# A nanobody against a charged, partly aromatic protein surface

A site that mixes charged and hydrophobic side chains poses an awkward problem: a binder must cover the oily patches without stranding the charges beside them. Here that site lay on the helices, strands and loops of a lactate/malate dehydrogenase C-terminal domain-containing protein from Cyanophyceae.

Target sequence: MKVAPQVTALQAQAAANVFLSDILGDRFTADQAKISATNDVWEVPVILTYPLIGSVGQVGEILVSKTSEVVVSHTPIEEMKQSGQSLYEAHRDEIQAAFS

Starting nanobody (VHH): EVKLVESGGGLVQPGGSLRLSCAASGFTVSSYLMGWYRQTPGKQRDLVADISTSGSIRYGDSVKGRFTISRDNTKNTVYLQMNSLKPEDTAVYYCAAIDFSKDFDIYWGQGTQVTVSS

All structures and shifts in binding were computed predictions, and none was checked by measurement. Residues are numbered sequentially along each chain, without an antibody scheme.

In the starting model, the binder's CDR2 region faced target Arg92 and Asp93, while its CDR3 loop lay between target Arg27 and the helix bearing Lys81 and Tyr88. Each candidate was made from the baseline, the best design so far, and compared with it.

## The CDR3 loop and the CDR2 flank

With Lys102 to Ile and Phe104 to Asn, the first candidate was predicted to bind less avidly. Binder Phe104 had nestled among target Arg27, Phe28, Leu48, Lys81, Gly84 and Gln85, with a backbone hydrogen bond to target Tyr50. Binder Lys102 had only grazed target Leu24 and Phe28. The candidate could not be placed reliably. A small amide probably replaced the ring poorly, although the two changes were not separated.

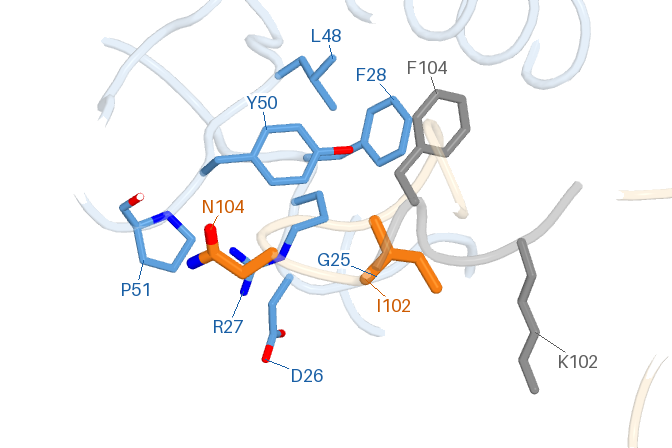
Phe104 to Asn and Lys102 to Ile on the earlier pose, with old side chains gray, new ones orange and target residues, including Phe28 and Leu48, blue. In every panel, a dashed line is a polar contact in that particular model; the text follows the consensus of the predictions, so the two can differ.

With Arg58 to Glu and Phe104 to Asp, the modelled association seemed to deteriorate. Binder Arg58 had rested against target Arg92, despite their like charges, and formed a salt bridge with target Asp93. No dependable pose emerged. Glutamate might have repelled that aspartate, and burying a charge in place of the phenyl ring could also have been costly.

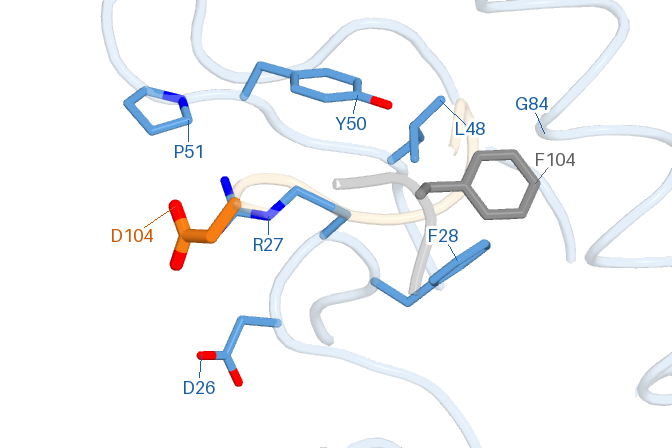
Phe104 to Asp on the earlier pose, near target Arg27, Phe28 and Leu48.

Asp50 to Gly with Ser52 to Glu was a predicted regression from the baseline. Binder Asp50 had formed a salt bridge with target Arg92, while binder Ser52 had brushed target Glu89. The new arrangement was uncertain, but removing an ion pair and bringing two acids together were both plausible penalties.

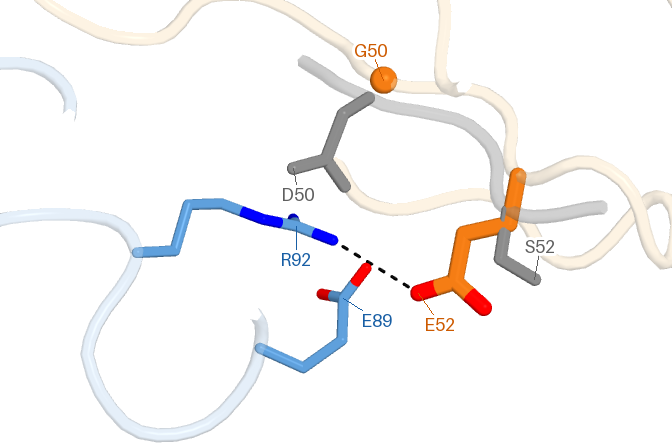
Asp50 to Gly and Ser52 to Glu beside target Glu89 and Arg92.

The binder with Lys102 to Ser and Phe104 to Val was expected to bind less avidly than the baseline. Its contacts could not be assigned. Valine kept binder position 104 hydrophobic but may have been too short to span the space between target Phe28 and Gly84. The serine's share remained unknown.

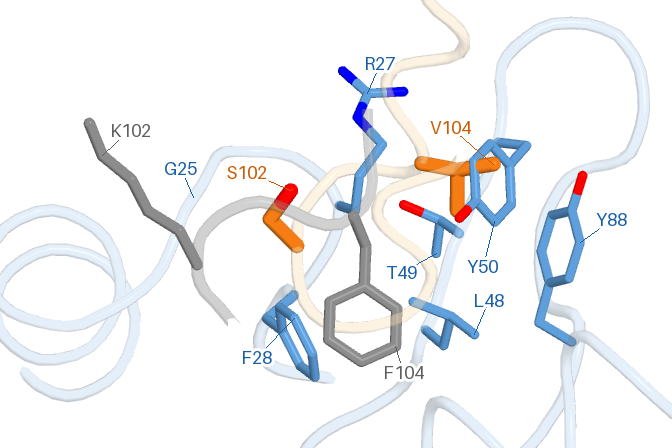
Phe104 to Val and Lys102 to Ser on the earlier pose, near target Phe28, Leu48 and Tyr50.

With Phe104 to Pro alone, the prediction was again for weaker binding, so the starting design remained the baseline. No trustworthy pose was found. Proline lacks both an aromatic ring and a backbone NH, so it could have disturbed the packing as well as the backbone bond to target Tyr50.

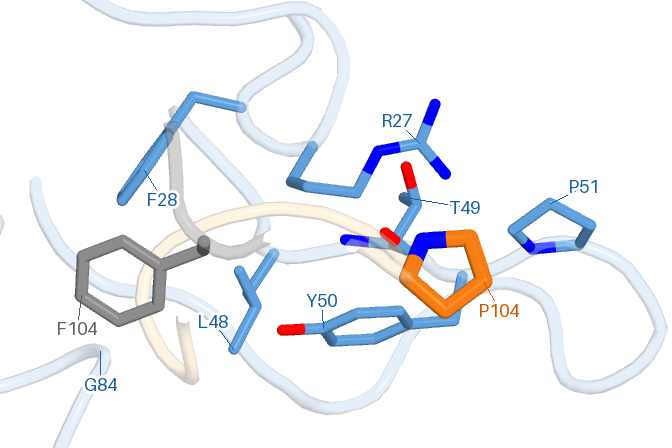
Phe104 to Pro on the earlier pose, near target Phe28, Leu48 and Tyr50.

## Around target Arg27, Lys81 and Tyr88

With Ile98 to Val and Asp105 to Glu, the computed association seemed to improve, and both changes entered the baseline. Binder Val98 lay against target Tyr88, as isoleucine had. Binder Glu105 kept the salt bridge to target Arg27 and now also packed against it, perhaps thanks to its extra methylene. Elsewhere, binder Arg45 gained a backbone hydrogen bond to target Ser100. Neither change could be credited alone.

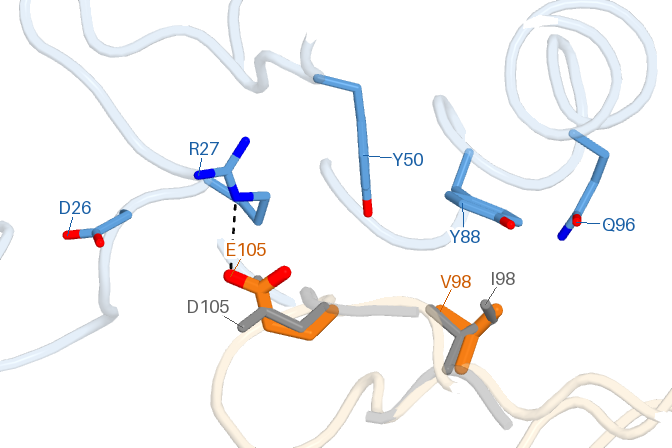
Asp105 to Glu and Ile98 to Val with target Asp26, Arg27 and Tyr88.

Ser101 to Arg with Phe104 to Ala registered as a large regression in predicted binding. Binder Ser101 had made a backbone hydrogen bond to target Lys81, whose fate was unclear because the candidate had no convincing placement. Trimming the phenylalanine to a methyl group probably left a cavity, though the bulky arginine may have contributed.

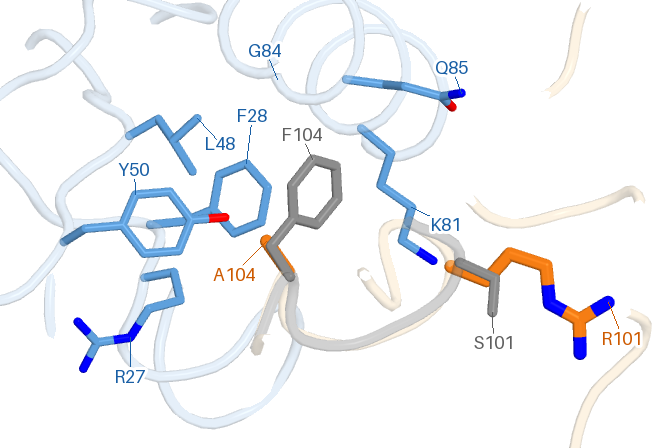
Phe104 to Ala and Ser101 to Arg with target Phe28, Lys81 and Gln85.

## The target helix from Tyr88 to Asp93

The binder with Arg58 to Gly was expected to hold the target less tightly than the baseline. Glycine scarcely reached target Arg92 and lost the salt bridge to target Asp93. The bond from binder Arg45 to target Ser100 also disappeared. Relieving charge repulsion apparently did not repay the loss of a whole side chain.

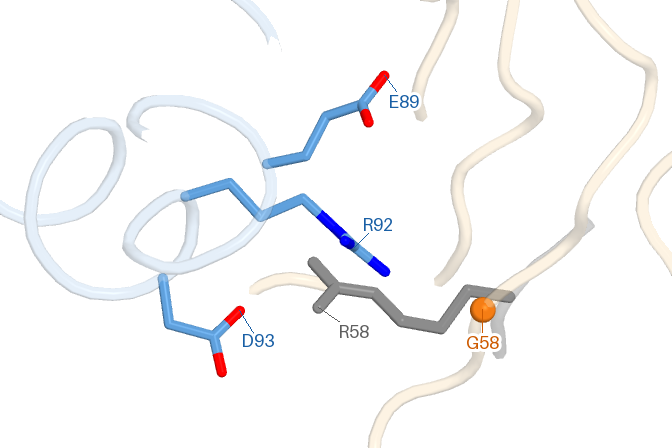
Arg58 to Gly opposite target Glu89, Arg92 and Asp93.

With Val98 to Asp, the binder was predicted to bind far less avidly. Valine had offered a nonpolar surface to target Tyr88. The new contacts were unresolved, but stripping water from a carboxylate to set it against that ring was a likely cost.

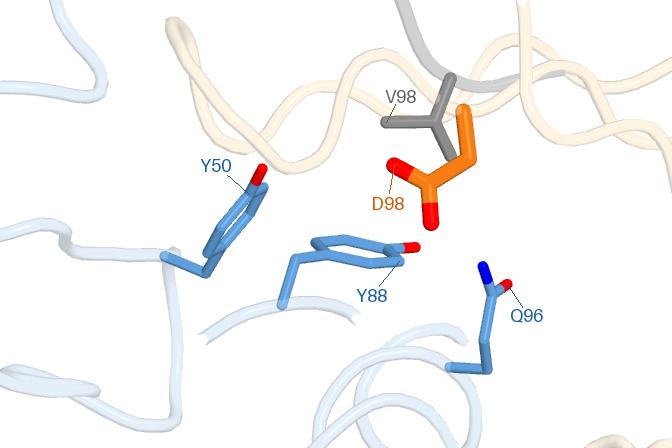
Val98 to Asp on the earlier pose, near target Tyr50, Tyr88 and Gln96.

With Arg58 to Trp, the modelled association appeared to strengthen, and this candidate became the baseline. Tryptophan lay against target Arg92 and Asp93, giving up the salt bridge but also the repulsion. Read beside the glycine result, this suggested a preference for broad, uncharged cover.

The gain came even though binder Tyr37, Arg45 and Ile106 lost their respective contacts with target Gln96, Ser100 and Phe99, and binder Glu105 now sat near the like charge of target Asp26.

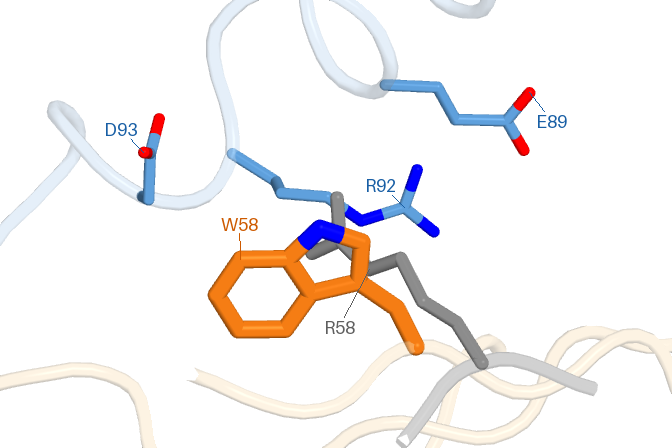
Arg58 to Trp opposite target Glu89, Arg92 and Asp93.

## The aromatic pocket and the target's arginines

Phe104 to Pro, tried on this baseline, was a steep regression in predicted binding. The ring's contacts around target Phe28 and Leu48 gave way to an uncertain pose. The changes carried forward apparently could not compensate for proline here.

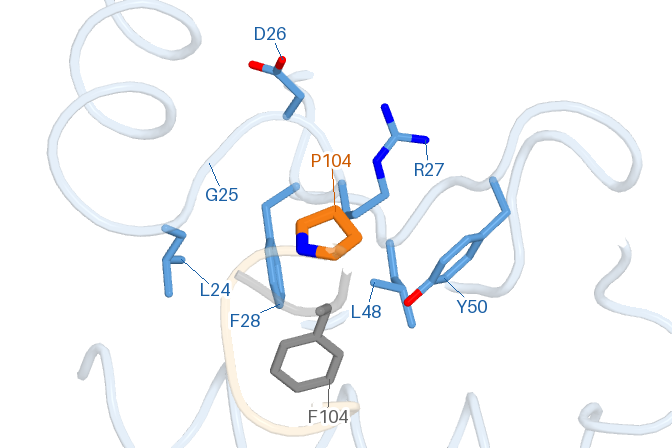
Phe104 to Pro on the earlier pose, near target Arg27, Phe28 and Tyr50.

The binder with Asp50 to Trp was expected to bind much less avidly than the baseline. It could not be positioned with confidence. The change removed the acid that had paired with target Arg92, and the large indole may also have crowded that spot.

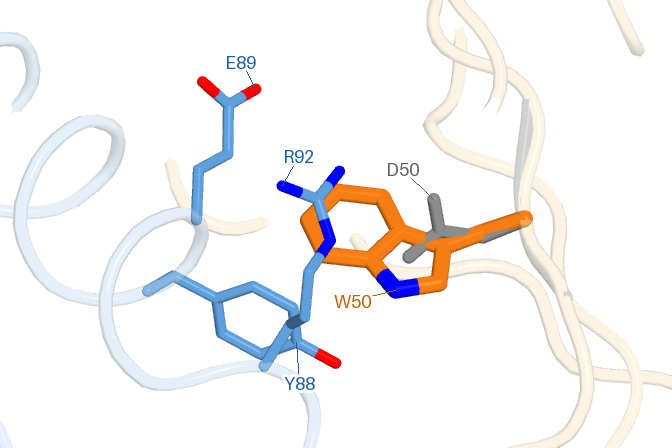
Asp50 to Trp on the earlier pose, near target Tyr88, Glu89 and Arg92.

With Glu105 to Ser, predicted binding was far weaker. Serine escaped the repulsion from target Asp26 but only skimmed target Arg27, losing both the salt bridge and the packing. Binder Tyr37 regained target Gln96, and binder Ile106 and Trp108 met target Phe99, yet these contacts seemed a poor exchange.

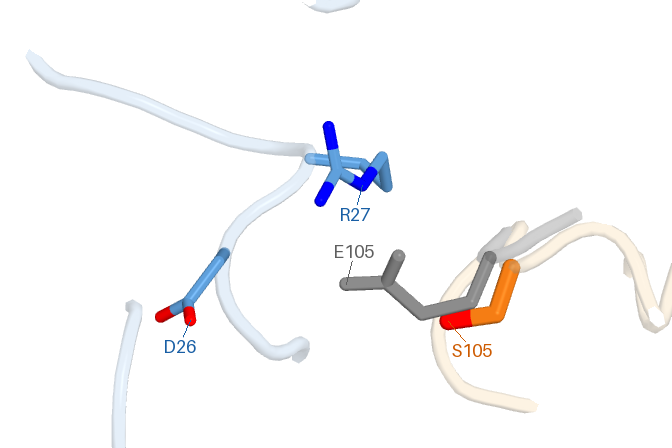
Glu105 to Ser beside target Asp26 and Arg27.

## The edges of CDR2 and CDR3

With Ser56 to Lys and Trp58 to Arg, the computed association seemed to deteriorate sharply. Binder position 56 had no stable contact before or after. Arginine restored the salt bridge to target Asp93, along with the repulsion from target Arg92. Some packing was gained elsewhere, including binder Asp50 on target Arg92. Undoing the tryptophan probably explained part of the loss, but an effect of the lysine could not be excluded.

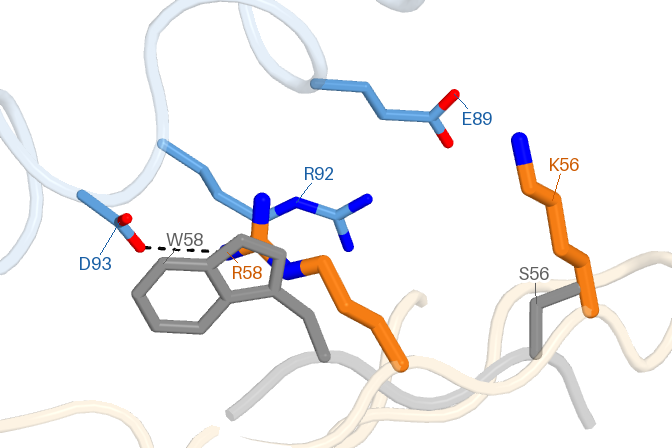
Trp58 to Arg and Ser56 to Lys with target Glu89, Arg92 and Asp93.

Ser54 to Asp was a predicted improvement on the baseline and was carried forward. Neither side chain touched the target steadily, so direct contact did not explain the result. Binder Leu33 gained packing against target Glu89, and binder Ser52 gained a hydrogen bond to it, possibly through a small adjustment of the loops.

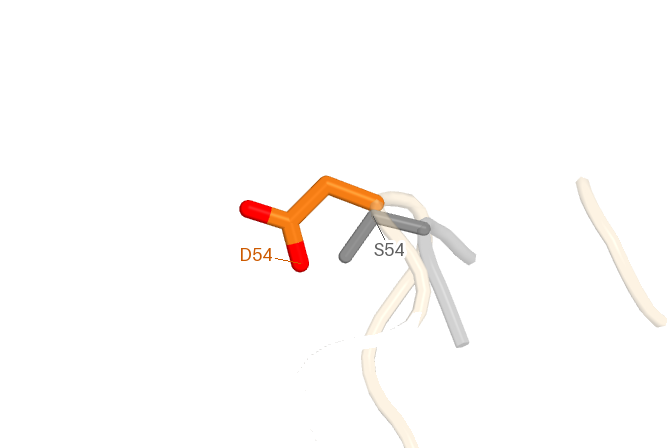
Ser54 to Asp, with no target residue close enough to draw.

The binder with Asp103 to Met was expected to bind far less avidly than the baseline. The aspartate had made only glancing contact with target Leu24 and Arg27, and the candidate yielded no reliable pose. The contacts did not account for so large a loss, though the aspartate may have supported the loop's shape.

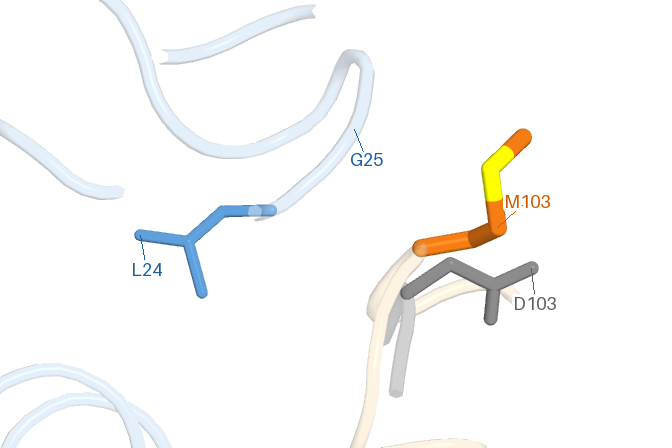
Asp103 to Met near target Leu24 and Gly25.

With Glu105 to Arg, the binder was predicted to bind less well. Arginine still lay against target Arg27 but formed its salt bridge with target Asp26 instead, while binder Asp50 gained packing on target Arg92. The loss was milder than with serine, suggesting that a long side chain helped here and a negative charge suited it best.

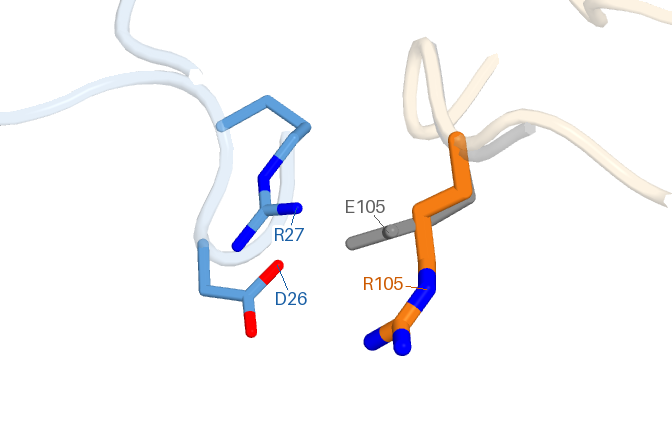
Glu105 to Arg beside target Asp26 and Arg27.

## The interface as a whole

The best design combined Ser54 to Asp, Arg58 to Trp, Ile98 to Val and Asp105 to Glu. It was predicted to bind far better than the start, with moderate confidence in its modelled interface.

Final sequence: EVKLVESGGGLVQPGGSLRLSCAASGFTVSSYLMGWYRQTPGKQRDLVADISTDGSIWYGDSVKGRFTISRDNTKNTVYLQMNSLKPEDTAVYYCAAVDFSKDFEIYWGQGTQVTVSS

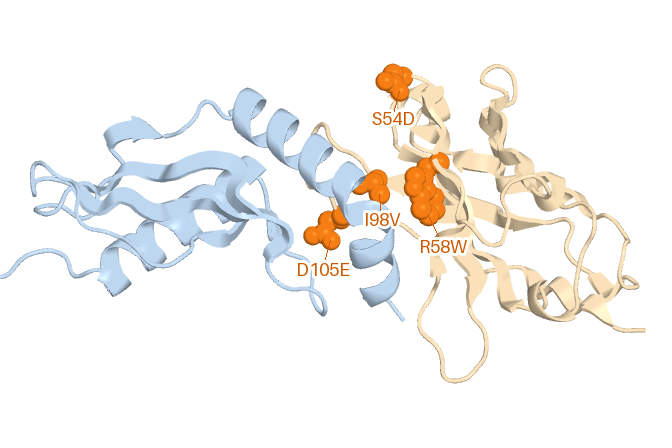
The final complex, with the target pale blue, the binder pale orange and side chains that differ from the start as orange spheres.

In the binder's CDR3, the predictions favored phenylalanine at 104 against target Phe28 and Leu48, a compact hydrophobic residue at 98 against target Tyr88, and a long acid at 105 for target Arg27. In its CDR2, they favored aspartate at 50 for target Arg92 and a broad, neutral ring at 58 over target Arg92 and Asp93. Aspartates at binder positions 54 and 103 were also preferred, despite little direct contact.

The predictions disfavored every candidate that replaced binder Phe104 or Asp50, as well as an acid at binder position 98, glycine at 58, methionine at 103, and serine or arginine at 105. Overall, they favored nonpolar cover for the target's aromatic patches and an acidic partner for each of its two interface arginines.